Designing an antibody against a polymerase nucleotidyl transferase domain

The target is a polymerase nucleotidyl transferase domain-containing protein from the Terrabacteria group, possibly one domain of a longer chain.

Target sequence: MIKGITDKEYKIIKDILKNYDAKFFAYGSRVKGDFSELSDLDILVKSEKNIIPELKILFDTSYLPYVVNFTNYNSIDKNFYNLIKNDLIEI

Starting antibody variable domains: VH: EVQLQQSGPELVKPGASVKVSCKASGYTRRDQGMYWVKQSHGKSLEWIGYISQESDVGSYNQKFKGKATLTVDKSSSTAFMHLNSLTSEDSAVYYCARRVKGKGSIDIYWGQGTSVTVSS VL: DIVLTQSPASLAVSLGQRATISCKASQSAKYYVVIQMNWYQQKPGQPPKLLIYAASNLASAIPARFSGSGSGTDFTLNIHPVQEEDAATYYCQQRGGIMITFGGGTKLEIK

The site takes in target helix residues from Ile12 to Asn19 and from Lys56 to Thr61, plus loop residues Leu38, Asp40 and Ser62 to Val67. Numbering runs sequentially along each chain rather than following an antibody scheme. All structures and binding effects here are computed, not measured in a laboratory. Each mutant is made from, and compared with, the best design so far, initially the starting antibody.

What does light-chain p.Tyr31Thr do?

Result: Predicted binding is essentially unchanged. This CDR-L1 tyrosine rests against target Asn19 and Leu58 and hydrogen-bonds to Glu54, while the shorter threonine makes no lasting contact. Those interactions apparently add little, and the starting design stays.

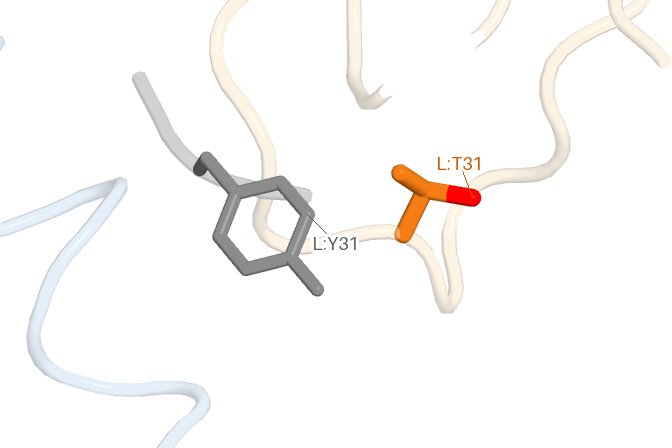
Light-chain p.Tyr31Thr, with the old binder overlaid on the new pose, has the old side chain in gray and the new in orange, with no target residue (blue in other close-ups) near enough to draw. The close-ups each come from a single predicted structure, whose polar contacts are dashed; the text counts only contacts that most of the models share.

How does heavy-chain p.Arg30Leu fare?

Result: The replacement is predicted to be harmless but no help, and is not kept. In CDR-H1, arginine only grazes target Leu38 and leucine only grazes Val67, so neither seems to contribute much.

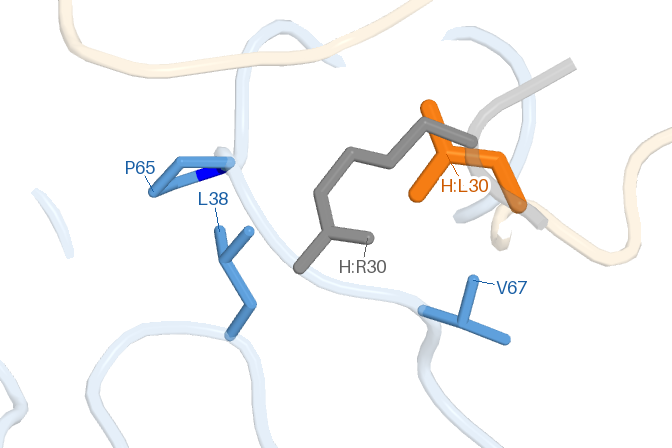
Heavy-chain p.Arg30Leu is shown with target Leu38, Pro65 and Val67.

What happens with heavy-chain p.Arg30Tyr + light-chain p.Tyr31Arg + p.Tyr32His?

Result: The mutant underperforms in silico and is dropped. Beforehand, light-chain Tyr31 lies against target Asn19 and Leu58, while heavy-chain Arg30 and light-chain Tyr32 are at the fringe of the interface. The mutant cannot be placed reliably on the target, so its contacts are unknown and no single replacement can be blamed.

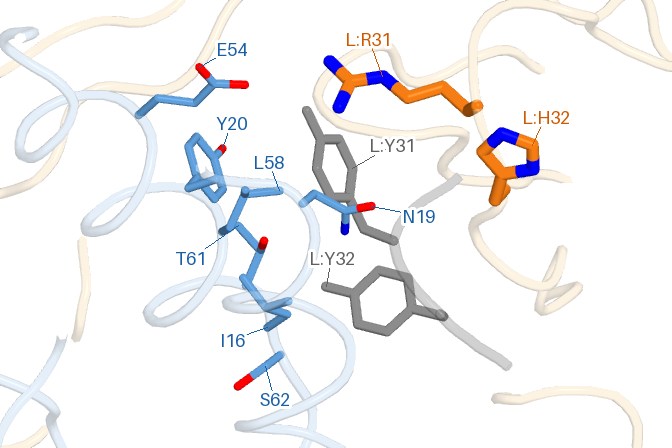
Light-chain p.Tyr31Arg + p.Tyr32His is overlaid on the earlier design's pose, near target Ile16, Asn19, Glu54, Leu58, Thr61 and Ser62.

What is the effect of heavy-chain p.Ile106Tyr?

Result: Predicted binding is much stronger, making this the best design so far. Both residues at this CDR-H3 position lean on target Tyr63, but an aromatic ring probably offers it a broader matching surface. The loop also gains contacts: heavy-chain Arg99 hydrogen-bonds to the backbone of target Leu64, and heavy-chain Lys101 settles against target Tyr66 and Val67.

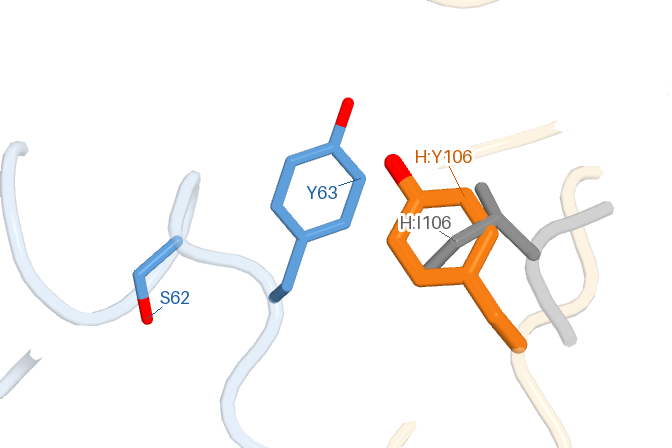
Heavy-chain p.Ile106Tyr is shown beside target Ser62 and Tyr63.

With heavy-chain Tyr106 in place, what does light-chain p.Ala54Ser do?

Result: The predicted effect is neutral, so alanine stays. Either residue at this CDR-L2 position touches target Tyr63 and hydrogen-bonds to it through its own backbone. A backbone bond needs no particular side chain, which may explain why the added hydroxyl makes no difference.

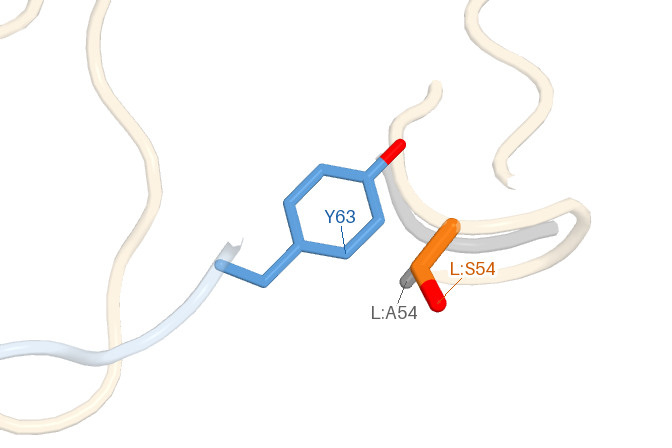
Light-chain p.Ala54Ser is shown with target Tyr63.

How does heavy-chain p.Tyr35Phe compare?

Result: It is predicted to destabilize the complex and is set aside. The CDR-H1 ring still meets target Thr61, and the missing hydroxyl had no direct bond to the target. However, heavy-chain Tyr50 loses touch with target Thr61, and heavy-chain Lys101 loses its bond to the target Asp60 backbone. Despite gains elsewhere, this suggests that the hydroxyl helps organize its surroundings.

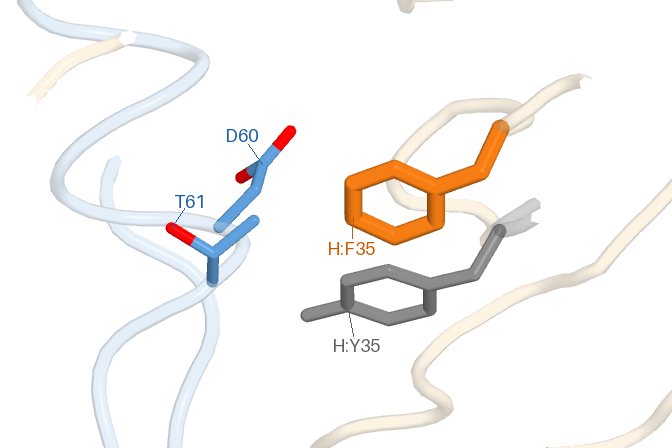
Heavy-chain p.Tyr35Phe is shown with target Asp60 and Thr61.

What follows from heavy-chain p.Tyr106Gln?

Result: Predicted binding is weaker, and tyrosine is retained. Glutamine still reaches target Tyr63, but heavy-chain Arg99 shifts from the target Leu64 backbone toward Asp60 and Thr61, and heavy-chain Lys101 leaves target Tyr66. With isoleucine and glutamine both behind tyrosine, the ring seems to matter more than mere contact.

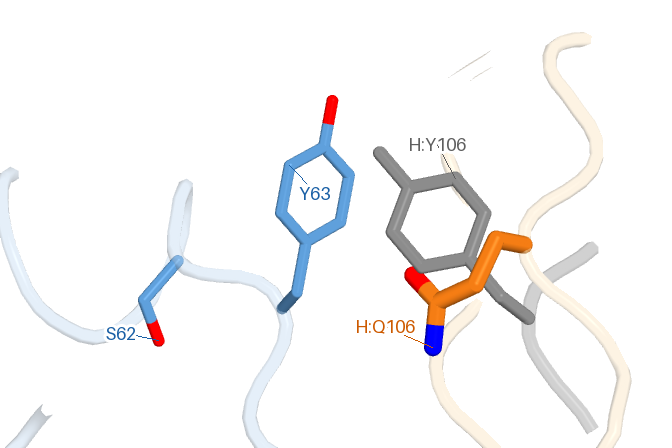
Heavy-chain p.Tyr106Gln is shown beside target Ser62 and Tyr63.

What about light-chain p.Tyr31Phe?

Result: The mutant performs about equally in silico and is not adopted. Tyrosine here touches target Asn19, and phenylalanine touches both Asn19 and Leu58. Together with the threonine result, this points to a tolerant position that needs neither ring nor hydroxyl.

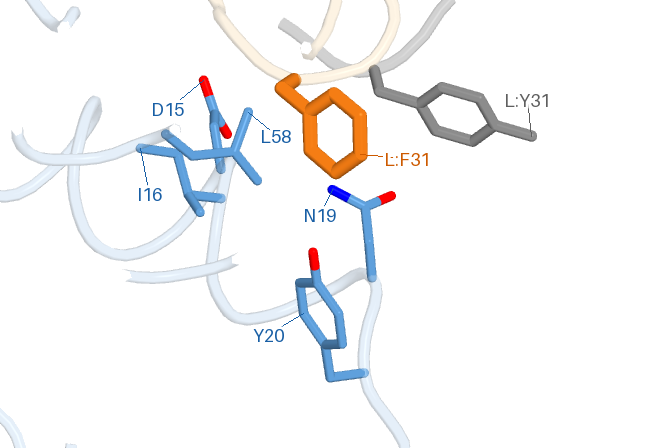
Light-chain p.Tyr31Phe is shown with target Asp15, Ile16, Asn19, Tyr20 and Leu58.

How does heavy-chain p.Gln32Trp + p.Tyr50Gln + light-chain p.Tyr32Asp perform?

Result: The predicted effect is negative, and none is kept. Heavy-chain Trp32 spreads over target Pro65, Tyr66 and Val67, where glutamine hardly reached. In CDR-H2, however, Gln50 gives up tyrosine's hydrogen bond to target Asp60 and its close fit against Ile57 and Thr61. Light-chain Asp32 brings a negative charge near target Asp15, and the pose moves. Losing heavy-chain Tyr50 is a plausible cause, but is not isolated.

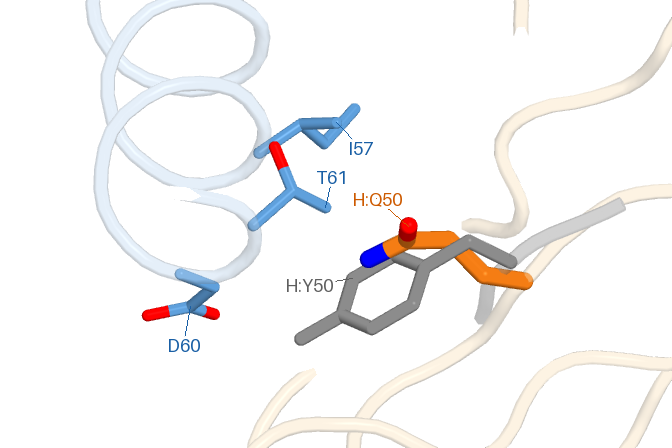
Heavy-chain p.Tyr50Gln is shown with target Ile57, Asp60 and Thr61.

What does light-chain p.Tyr53Arg do?

Result: Predicted binding is far weaker, so tyrosine stays. Although it belongs to the framework, this residue lies against target Tyr63, and with arginine no trustworthy pose emerges. A flexible, charged side chain is probably a poor substitute for a ring beside that target tyrosine.

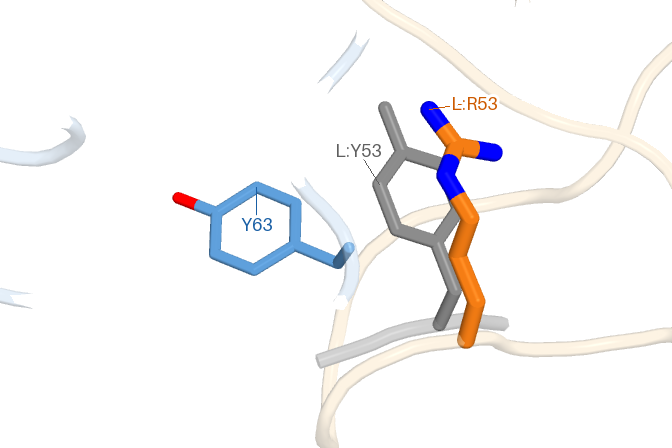
Light-chain p.Tyr53Arg is shown with target Tyr63.

What comes of heavy-chain p.Asp31Glu + p.Ser55Thr + p.Val57Ile?

Result: Together they are predicted to be harmless, without a gain worth keeping. Heavy-chain Glu31 escapes aspartate's closeness to the like-charged target Asp40 but also loses contact with Val67. In CDR-H2, Thr55 newly touches target Lys56, and Ile57 meets target Pro53 as valine did. These conservative changes may each matter little, or may cancel out.

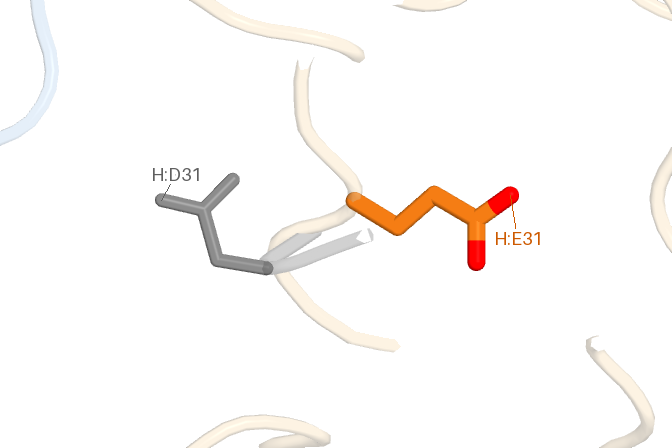
Heavy-chain p.Asp31Glu is shown with the old binder overlaid on the new pose and no target residue near enough to draw.

How does light-chain p.Gln36Glu fare?

Result: It outperforms in silico and becomes the best design so far. Glutamine and glutamate are nearly the same shape, and both sit against target Tyr63 from CDR-L1. The contacts do not explain the gain, since none is added and light-chain Asn38 and Ile98 each lose some contact. The new charge might complement the antibody's own basic residues, but that is conjecture.

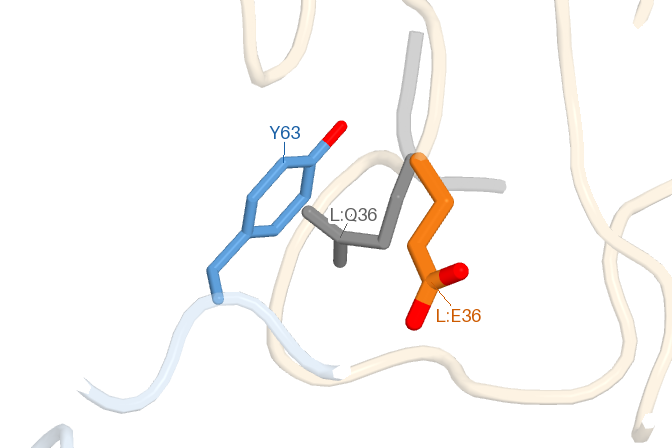
Light-chain p.Gln36Glu is shown with target Tyr63.

With light-chain Glu36 carried forward, what does heavy-chain p.Ser59Asp + p.Arg99Glu + light-chain p.Tyr31Gly do?

Result: The combination is predicted to be very harmful and is discarded. Heavy-chain Arg99 hydrogen-bonds to the backbone of target Ser62 and Leu64, whereas glutamate cannot donate to backbone carbonyls and merely brushes the acidic Asp60. Heavy-chain Asp59 still touches target Ile57, and light-chain Gly31 loses tyrosine's contacts with target Asp15 and Ile16. The antibody shifts, and heavy-chain Tyr50 loses its bond to target Asp60. The charge reversal is the likeliest cause, though it is not tested alone.

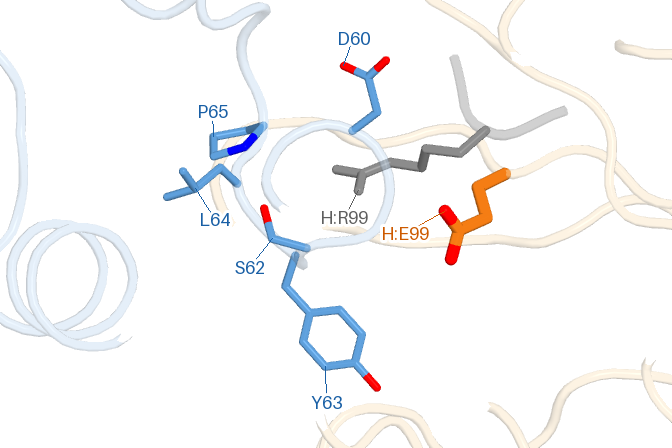
Heavy-chain p.Arg99Glu is shown with target Asp60, Ser62, Tyr63, Leu64 and Pro65.

What happens with heavy-chain p.Ser52Asn + light-chain p.Val33Lys + p.Gly96Lys?

Result: The set is predicted to stabilize the complex and is carried forward as the best design so far. In CDR-H2, Asn52 hydrogen-bonds to target Asp60, which the shorter serine scarcely reached. Light-chain Lys33 keeps valine's backbone bond to target Asp15 and puts a positive charge near that acid, while losing contact with Lys11. Position 96 in CDR-L3 has no persistent target contact before or after. The new bond and the charge match could both help, but the credit cannot be divided.

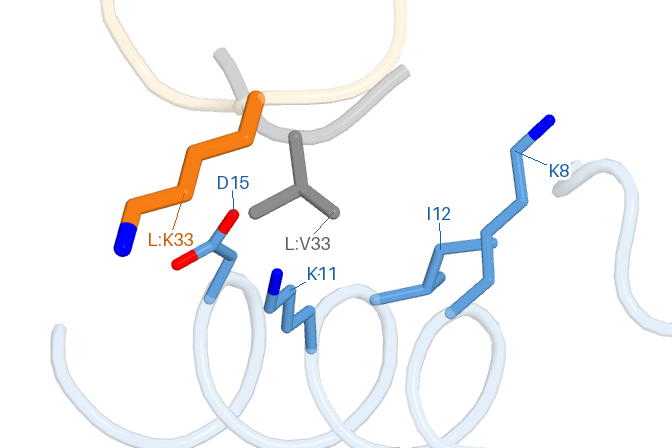
Light-chain p.Val33Lys is shown with target Lys8, Lys11, Ile12 and Asp15.

How does heavy-chain p.Tyr50Asn + p.Glu54Asp + light-chain p.Gly97Leu compare?

Result: This mutant underperforms badly in silico and is not kept. Heavy-chain Asn50 loses tyrosine's hydrogen bond to target Asp60 and only skims Ile57 and Thr61. Heavy-chain position 54 makes no stable contact either way, while light-chain Leu97 gains contact with target Asn19 and Leu58. The pose changes, as it did when heavy-chain Tyr50 was last replaced. That again implicates the lost tyrosine, although the bulkier leucine could also displace the antibody.

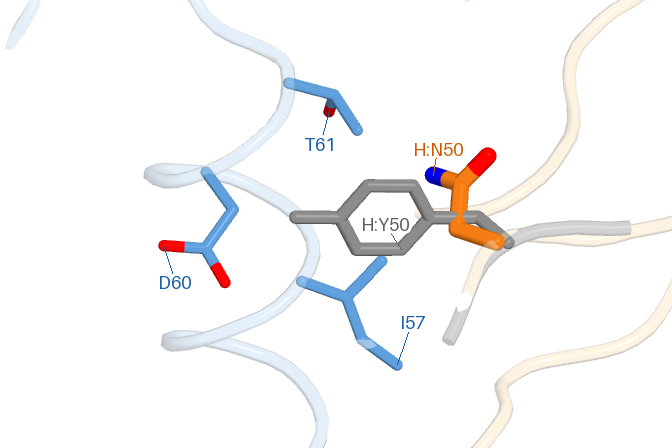
Heavy-chain p.Tyr50Asn is shown with target Ile57, Asp60 and Thr61.

What is the effect of heavy-chain p.Ser55Asp?

Result: The predicted effect is negative, so serine stays. Aspartate forms a salt bridge with target Lys56, which serine hardly touched. But heavy-chain Tyr50 and Asn52 both lose their hydrogen bonds to target Asp60, and heavy-chain Tyr35 bonds to it instead. The exposed salt bridge seems not to repay this rearrangement.

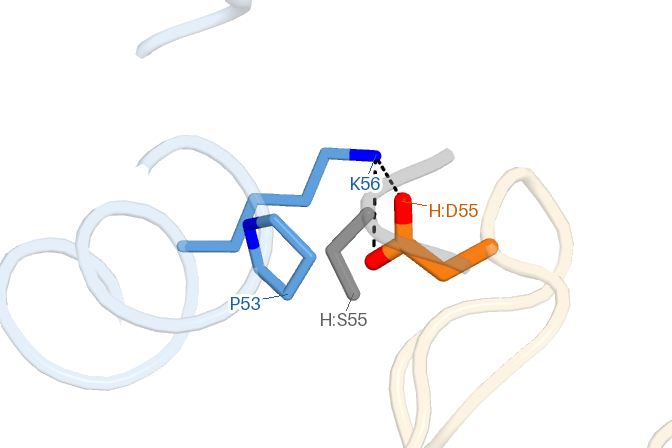
Heavy-chain p.Ser55Asp is shown with target Pro53 and Lys56, with the old binder overlaid on the new pose.

The overall best design carries heavy-chain p.Ser52Asn + p.Ile106Tyr + light-chain p.Val33Lys + p.Gln36Glu + p.Gly96Lys. Its predicted binding is much stronger than that of the starting antibody, and its interface is modelled with confidence.

Final design: VH: EVQLQQSGPELVKPGASVKVSCKASGYTRRDQGMYWVKQSHGKSLEWIGYINQESDVGSYNQKFKGKATLTVDKSSSTAFMHLNSLTSEDSAVYYCARRVKGKGSYDIYWGQGTSVTVSS VL: DIVLTQSPASLAVSLGQRATISCKASQSAKYYKVIEMNWYQQKPGQPPKLLIYAASNLASAIPARFSGSGSGTDFTLNIHPVQEEDAATYYCQQRKGIMITFGGGTKLEIK

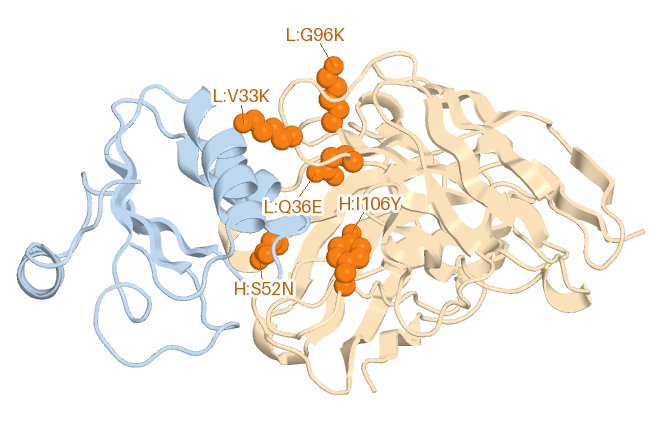
The whole final complex has the target in pale blue, the binder in pale orange and the side chains that differ from the start as orange spheres.

What does this target want from a binder? The predictions favor aromatic rings around target Tyr63, supplied by heavy-chain Tyr106 and light-chain Tyr53, with glutamate preferred to glutamine at light-chain position 36. At target Asp60 and Thr61, they favor tyrosine at heavy-chain position 35 and probably 50, with heavy-chain Asn52 as another possible hydrogen-bond donor. Long basic side chains, heavy-chain Arg99 and Lys101 and light-chain Arg95, bond to the target backbone between Leu58 and Leu64 in the model, although none is tested alone. Light-chain Ile98 covers the hydrophobic target Ile57 and Leu58, while light-chain Lys33 meets target Asp15.

Heavy-chain position 30 and light-chain positions 31 and 54 tolerate the single replacements tried, without predicted benefit. The predictions argue against removing the rings beside target Tyr63 and, less certainly, against shortening heavy-chain Tyr50 or making heavy-chain position 99 acidic. They also disfavor new contacts at the rim that come at the expense of the hydrogen bonds around target Asp60.